The target is the CRISPR-associated protein Cse2 from Sphingomonas.

Target sequence: MASKPLDRDAAAGTAPKDVMTSIAGQIAYLPAGHRAELRRIYLTGRHAADGIVIGLLHRAGVTMPGDAAAFHPWRLLVHAAALLSGTAGAHPHSRSKRLGTALHAIGLSENRLLRLTATRGDALDAQVIRAVRMLAQAGERTINLWTLFDLVGNDEAAAEEARLRIAQDYYAASARSDEGDERDQ

Starting binder sequence: SNVDYKKYFTEDERKKLEEALKRNPKNQKQLLKIAQLMGEFMVLKEEGKDDKADEVFQKTQFEIDNAAELIPPQDVKSLREALGRLLD

Computed backbone of the complex, before any changes:
Amino acid sequence: MASKPLDRDAAAGTAPKDVMTSIAGQIAYLPAGHRAELRRIYLTGRHAADGIVIGLLHRAGVTMPGDAAAFHPWRLLVHAAALLSGTAGAHPHSRSKRLGTALHAIGLSENRLLRLTATRGDALDAQVIRAVRMLAQAGERTINLWTLFDLVGNDEAAAEEARLRIAQDYYAASARSDEGDERDQ
Amino acid sequence: SNVDYKKYFTEDERKKLEEALKRNPKNQKQLLKIAQLMGEFMVLKEEGKDDKADEVFQKTQFEIDNAAELIPPQDVKSLREALGRLLD
Repeated sequence: MASKPLDRDAAAGTAPKDVMTSIAGQIAYLPAGHRAELRRIYLTGRHAADGIVIGLLHRAGVTMPGDAAAFHPWRLLVHAAALLSGTAGAHPHSRSKRLGTALHAIGLSENRLLRLTATRGDALDAQVIRAVRMLAQAGERTINLWTLFDLVGNDEAAAEEARLRIAQDYYAASARSDEGDERDQ
Repeated sequence: SNVDYKKYFTEDERKKLEEALKRNPKNQKQLLKIAQLMGEFMVLKEEGKDDKADEVFQKTQFEIDNAAELIPPQDVKSLREALGRLLD
């Protein structure tokens, strides 16, 4: 049975709304303690904040995941968004803030980039979380979270496209730095 | 200046840290930095400075990520488990 495409724009009222924008906005305005719980999800396999994640999805209009595999990319995405949002509650999502460009801007090495884009399966989560912690530590608080969702998601074609996009944006930023141009404004 | 981080560790955690230091002579400074950050986290937590404690907690995880490129996985796991216990 073919899986349903994810509706990234929850239709509501007079204007479509990016589901990820809704999730990110909710995270940014969570009480600090709840946001901290989201930042702690993957420490030693803890899942204590899953109820908070489910609540965010429900309020954003996301169809509830039917099983653990469907839930997994949402949990990881929400965790990443909370890391980016940080203590200050920055808004972690914009479709215009390309992930590969941001990774180049913070000085991610080519070896780390190649590892991130080559890793598949169970090991991918750790690589994604590490990259996001690097972004957060360097002050990059906003990225296109759909790219992360696709990368760790269950749609293999979307995941491969995300890998290509991350690499292309990273190397394009590298080329612009060599020429003195800035691309990601 | 330096926090006595050892008082916050169990005996097992202190032994595992000593073994990690012996196993990783080139990275002892990084390992001691991580242990110091864990102690600072606990001091801030005990003082009720929750925002600053969380900032130190996030920095500790970042430094463990950096160490994970340099030290054996068993030592990384020990550090993450100790940090997780301190959170509770």

Every structure and binding outcome described here is predicted by computer rather than measured.

Problem. What happens when D65W puts a tryptophan in the binder's third helix?

Solution. Predicted affinity falls sharply. Binder Asp65 lies against target Arg130 and forms a salt bridge with target Arg133, whereas the Trp65 candidate cannot be placed reliably on the target. Losing a negative charge and adding a bulky ring could both be responsible. The starting sequence remains the working design.

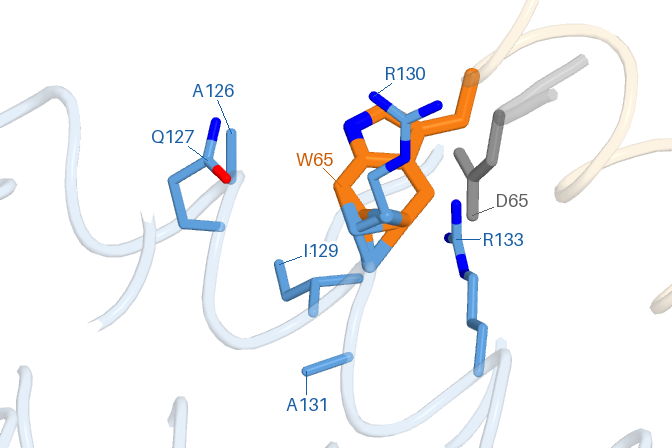
D65W is shown near target Arg130 and Arg133, with the old side chain gray, the new one orange and the target's residues blue. Throughout, dashed lines are the polar contacts of just the one model drawn; the text counts only contacts that most of the models share.

Problem. How does Q61A, a turn earlier on the same helix, compare?

Solution. It comes out behind in the prediction and is set aside. Binder Gln61 rests against target Arg133, and with alanine no dependable arrangement of the complex emerges. In this sequence, the longer side chain may help to seat the helix.

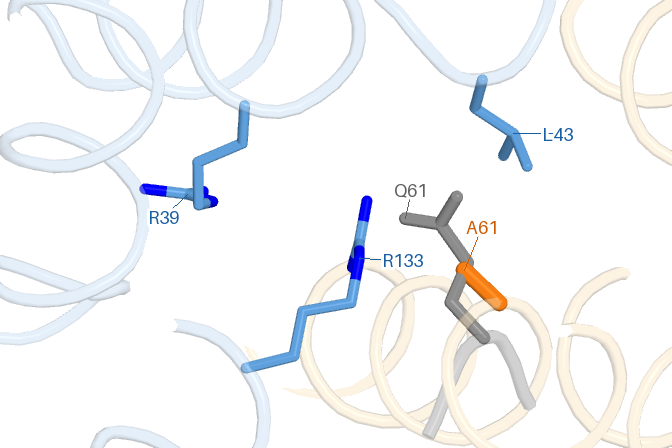
Q61A is shown with target Arg39, Leu43 and Arg133.

Problem. What does F57A, which removes an aromatic ring from the third helix, do?

Solution. The modelled interaction gets weaker. Binder Phe57 contacts target Arg40 and Leu43, and the Ala57 candidate has no well-defined position on the target. A methyl group is probably too small to cover the leucine and the hydrocarbon stretch of the arginine. The working design is unchanged.

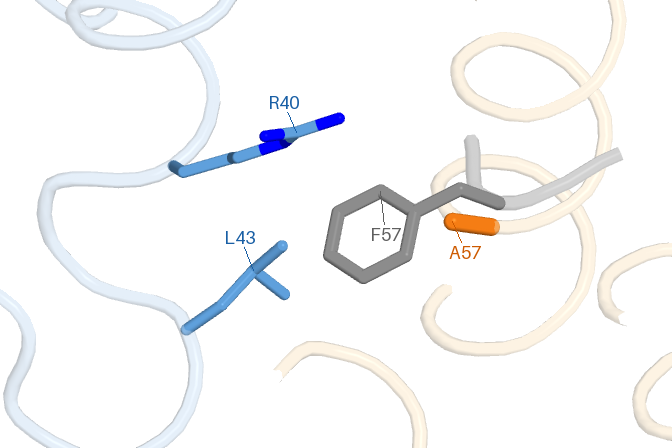
F57A is shown with target Arg40 and Leu43.

Problem. E69D shortens an acidic side chain in the third helix by one methylene group. What follows?

Solution. Predicted affinity rises substantially. Binder Glu69 pairs with target Arg112, while Asp69 forms salt bridges with target Arg112, Arg115 and Arg130. The charge is the same, so the gain likely comes from geometry, with the shorter side chain holding its carboxylate where the clustered arginines can share it. This candidate becomes the working design.

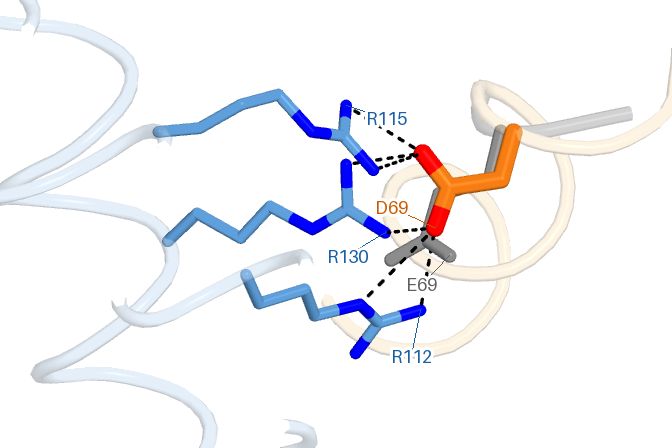
E69D is shown with target Arg112, Arg115 and Arg130.

Problem. With Asp69 in the binder, how does Q61A fare?

Solution. It is strongly disfavored by the calculation and is dropped. Binder Ala61 touches target Arg133, as Gln61 does. Elsewhere, binder Phe62 gains a contact with that arginine, and binder Arg80 no longer holds its positive charge near it. These changes look harmless or helpful, so the contacts do not explain the loss.

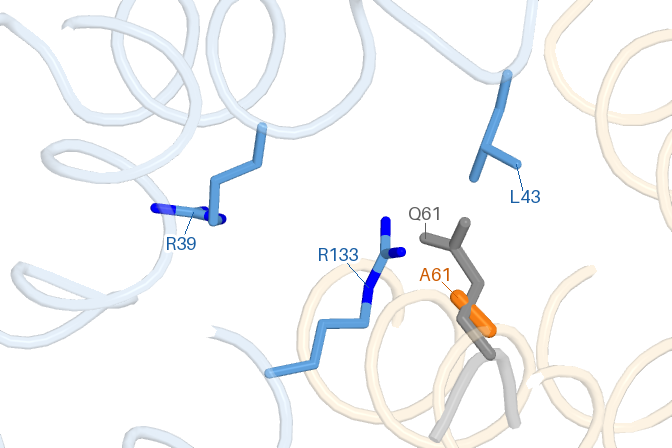
Q61A is shown with target Arg39, Leu43 and Arg133.

Problem. What is the effect of L87H, at the end of the binder's fourth helix?

Solution. The candidate comes out far behind in the prediction. Binder Leu87 lies against target Arg40, but with histidine the placement of the binder becomes uncertain. A polar, rigid ring may fit this spot poorly, though there is no trustworthy structure to confirm it. The leucine stays.

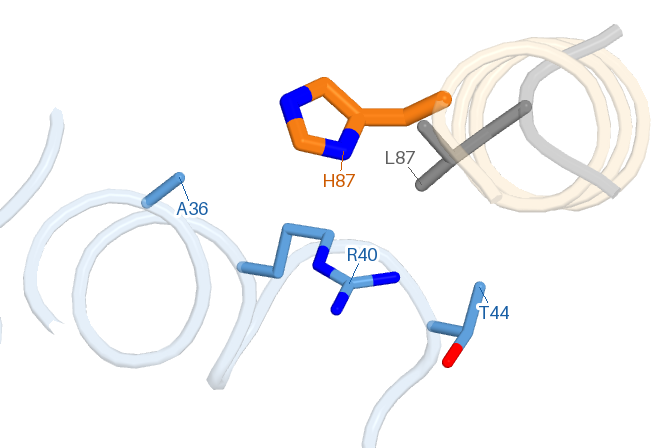
L87H is shown with target Ala36, Arg40 and Thr44.

Problem. R80M takes a positive charge out of the fourth helix. How does the prediction respond?

Solution. Predicted affinity falls, so the edit is not kept. Binder Arg80 sits near the similarly charged target Arg133, and Met80 removes that pairing while only grazing target Leu43. Binder Asp65, however, loses a backbone hydrogen bond with target Arg130. That disturbance may cost more than relieving the repulsion gains.

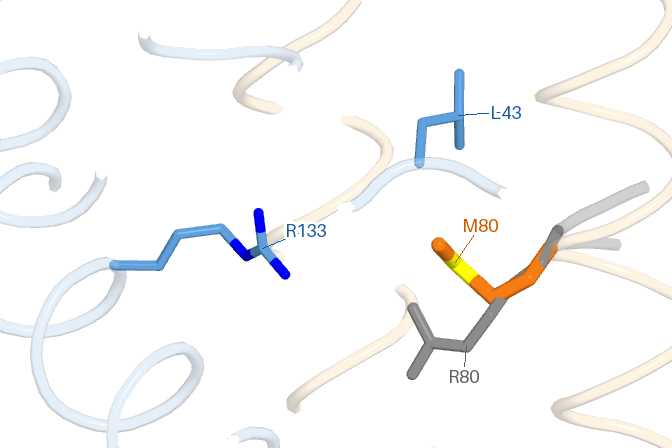
R80M is shown with target Leu43 and Arg133.

Problem. What if F62D exchanges a ring in the third helix for an acid?

Solution. The modelled interaction gets much weaker. Binder Phe62 nestles against target Met134 and Gln137, and the Asp62 candidate finds no convincing fit. Even on a target rich in arginine, this patch seems to need a broad hydrophobic surface, which a small carboxylate cannot supply. The working design keeps Phe62.

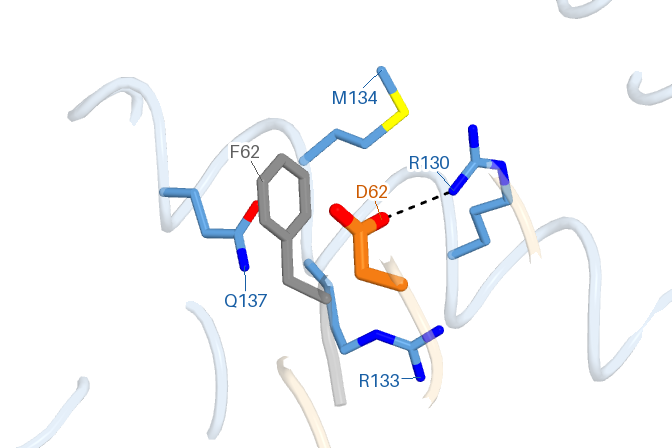
F62D is shown with target Arg130, Arg133, Met134 and Gln137.

Problem. How does D65W do in a binder that carries Asp69?

Solution. The calculation again strongly disfavors it. Binder Asp65 makes close contact and a backbone hydrogen bond with target Arg130, along with its salt bridge to target Arg133. Tryptophan leaves the complex poorly defined. The nearby binder Asp69 apparently cannot compensate, and Asp65 is retained.

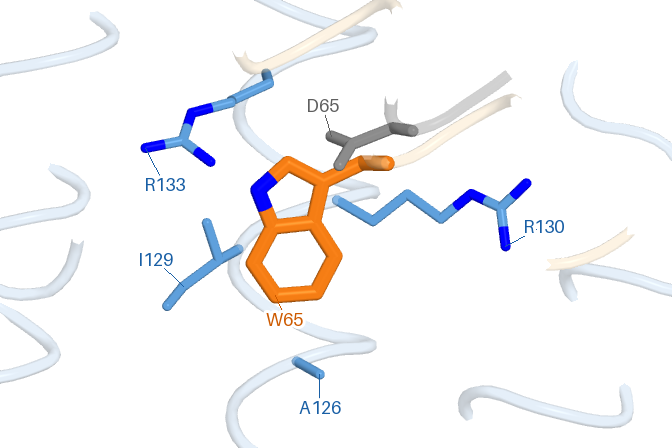
D65W is shown with target Ala126, Ile129, Arg130 and Arg133.

Problem. Where does F57L, an aliphatic side chain in place of an aromatic one, land?

Solution. It comes out ahead in the prediction and joins E69D in the working design. Binder Leu57 meets the same target residues as Phe57, Arg40 and Leu43, so the partners alone do not explain the gain. Taken with the alanine result, it suggests that this position needs hydrophobic bulk and that leucine's shape fits more comfortably than the ring.

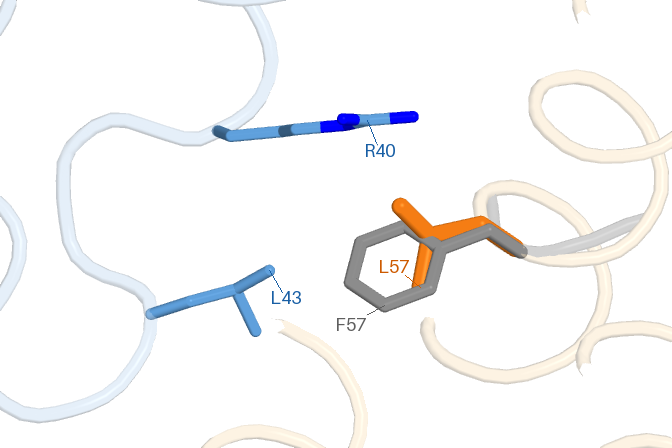
F57L is shown with target Arg40 and Leu43.

Problem. What does Q61A do when the binder has both Leu57 and Asp69?

Solution. Predicted affinity rises markedly, and the edit is carried forward. Binder Gln61 here touches target Leu43 and Arg133, while Ala61 keeps only the arginine, and binder Asp54 loses its contact with target Thr87. These losses do not account for an improvement.

The comparison with the previous Q61A candidate is more instructive, because the two differ only by F57L. Binder positions 57 and 61 are about one helical turn apart, and making both smaller may let the helix settle in a way that trimming position 61 alone does not. The value of an edit can depend on its neighbors.

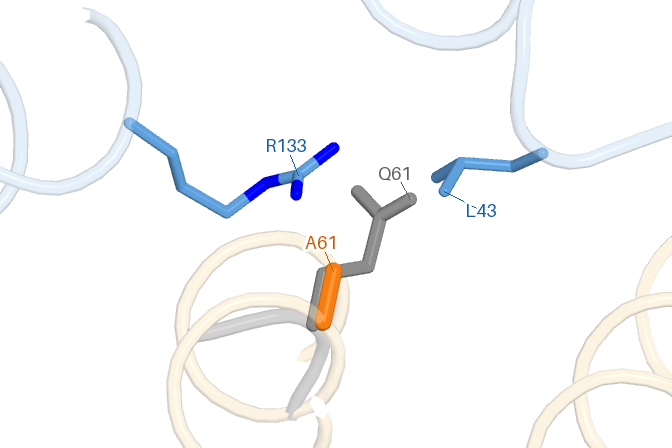
Q61A is shown with target Leu43 and Arg133.

Problem. What comes of shortening a fourth-helix side chain with L87A?

Solution. Predicted affinity is essentially unchanged. In the working design, binder Leu87 now lies against target Leu43 and Thr44. Ala87 gives up those contacts and makes a backbone hydrogen bond with target Arg40. The exchange may be even, or the leucine may contribute little. The working design keeps Leu87.

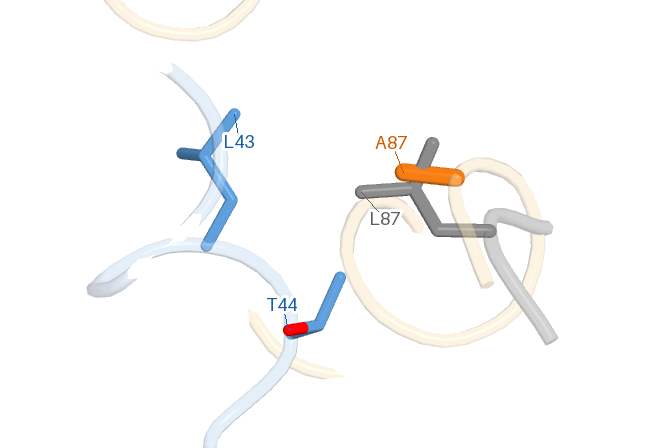
L87A is shown with target Leu43 and Thr44.

Problem. F62Y adds a hydroxyl to the binder's ring. How does this candidate compare?

Solution. It comes out about level in the prediction and is not adopted. Binder Tyr62 covers target Arg133, Met134 and Gln137, just as Phe62 does. The ring appears to do the work, with the hydroxyl tolerated but offering no evident advantage.

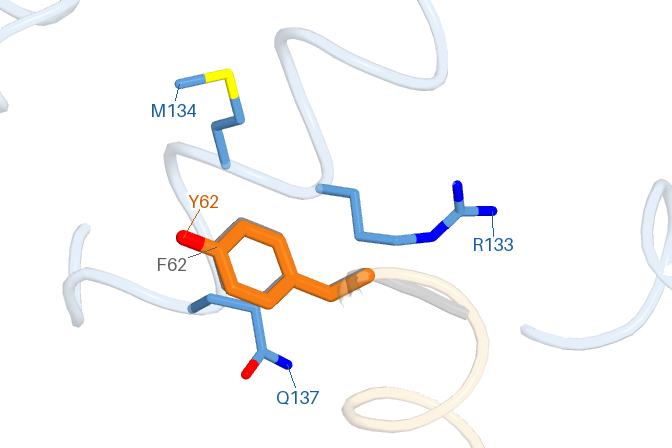
F62Y is shown with target Arg133, Met134 and Gln137.

Problem. What happens when D69R reverses a charge in the third helix?

Solution. Predicted affinity falls steeply. The salt bridges from binder Asp69 to target Arg112 and Arg130 give way to a positive charge beside those same residues, making repulsion the likely cause. Binder Asn66 gains a hydrogen bond to target Arg130, but binder Asp54 loses its salt bridge to target Arg40, and binder Glu55 and Gln58 part from target Thr87 and Arg39, respectively. The aspartate stays.

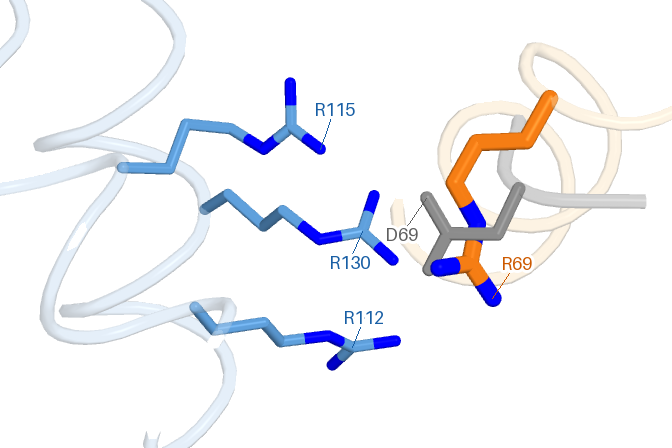
D69R is shown with target Arg112, Arg115 and Arg130.

Problem. How does the binder fare with F62Q, a neutral amide in place of the ring?

Solution. The modelled interaction gets far weaker, and the edit is discarded. Binder Gln62 still reaches target Arg133 and Gln137 but lacks the ring's contact with target Met134. Binder Glu55 also loses touch with target Thr87, as does binder Gln58 with target Arg39. Alongside the aspartate and tyrosine results, this points to the value of a ring against the methionine.

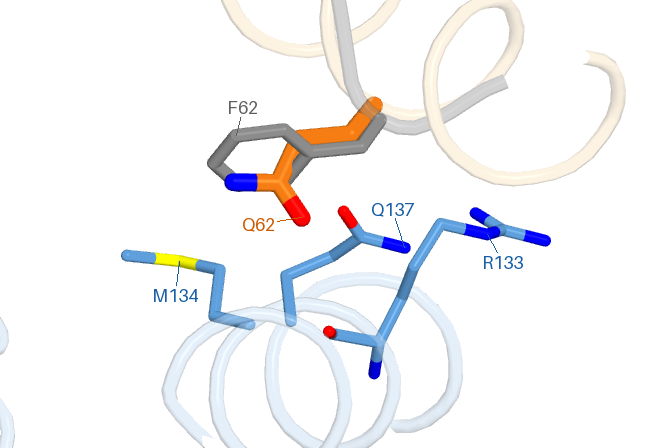
F62Q is shown with target Arg133, Met134 and Gln137.

Problem. L87R places a long, basic side chain near the binder's end. What is the result?

Solution. The candidate is heavily disfavored by the calculation. Whereas binder Leu87 contacts target Leu43 and Thr44, Arg87 lies along target Arg40 and Thr44 and forms a salt bridge with target Glu37. It also brings its charge close to target Arg40 and Arg46, and binder Gln58 loses contact with target Arg39. Repulsion plausibly outweighs the new salt bridge. The working design is unchanged.

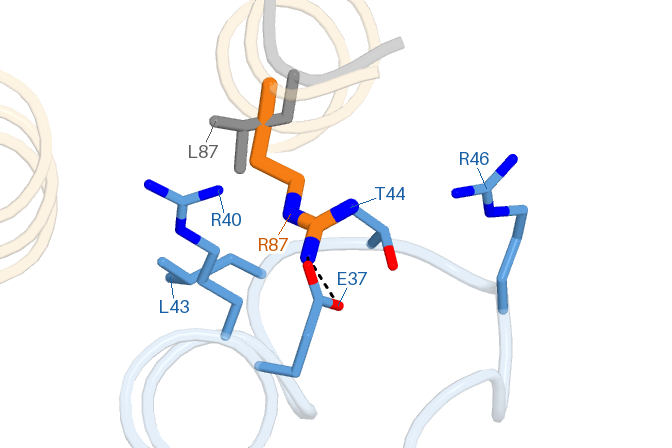
L87R is shown with target Glu37, Arg40, Leu43, Thr44 and Arg46.

Problem. What does A61P do in the binder's third helix?

Solution. It comes out far behind in the prediction, so alanine stays. Binder Pro61 keeps alanine's contact with target Arg133 and adds target Leu43. However, binder Asp51 and Glu55 both lose contact with target Thr87, including the hydrogen bond from Glu55. Proline lacks the backbone amide hydrogen that a helix relies on, so it may distort the helix and shift the earlier turns.

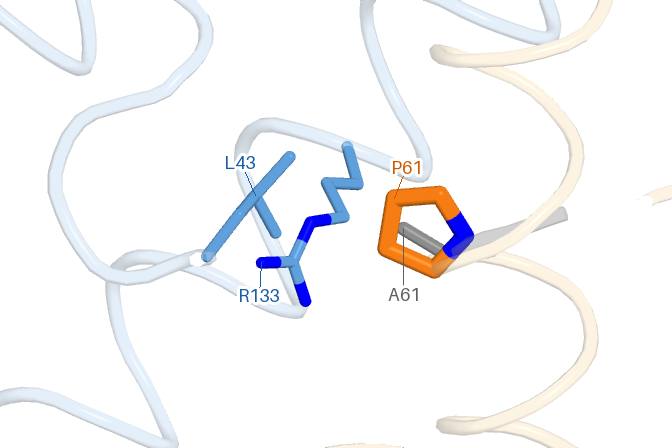
A61P is shown with target Leu43 and Arg133.

The best design overall carries F57L, Q61A and E69D. It comes out far ahead of the starting binder in the prediction, and its interface is modelled with confidence.

Final binder sequence: SNVDYKKYFTEDERKKLEEALKRNPKNQKQLLKIAQLMGEFMVLKEEGKDDKADEVLQKTAFEIDNAADLIPPQDVKSLREALGRLLD

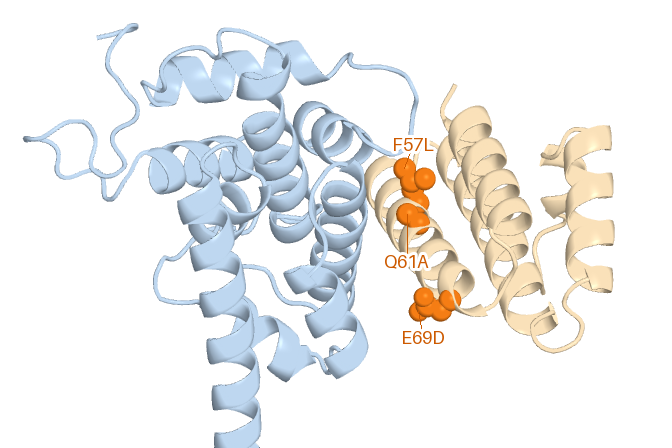
The whole final complex is shown with the target pale blue, the binder pale orange and the side chains changed by F57L, Q61A and E69D as orange spheres.

The predictions favor a binder whose third helix lays acidic side chains along the target's arginines. Binder Asp65 pairs with target Arg133, and binder Asp69, preferred over glutamate, pairs with target Arg112 and Arg130. Binder Asp54 bridges to target Arg39 and Arg40, binder Gln58 touches target Arg39, and binder Asp51 and Glu55 meet target Thr87, although no candidate tests these positions directly.

Among the charges, the calculation favors nonpolar side chains of the right size. These are leucine at binder position 57 against target Arg40 and Leu43, phenylalanine or tyrosine at 62 against target Met134, and alanine at 61, which helps with binder Leu57 but hurts with Phe57. Binder position 87 accepts leucine or alanine.

In the binder, the predictions argue against arginine at 69, arginine or histidine at 87, tryptophan at 65, aspartate or glutamine at 62, alanine at 57 and proline at 61. They also favor keeping binder Arg80 over methionine, despite the positive charge on this face of the target.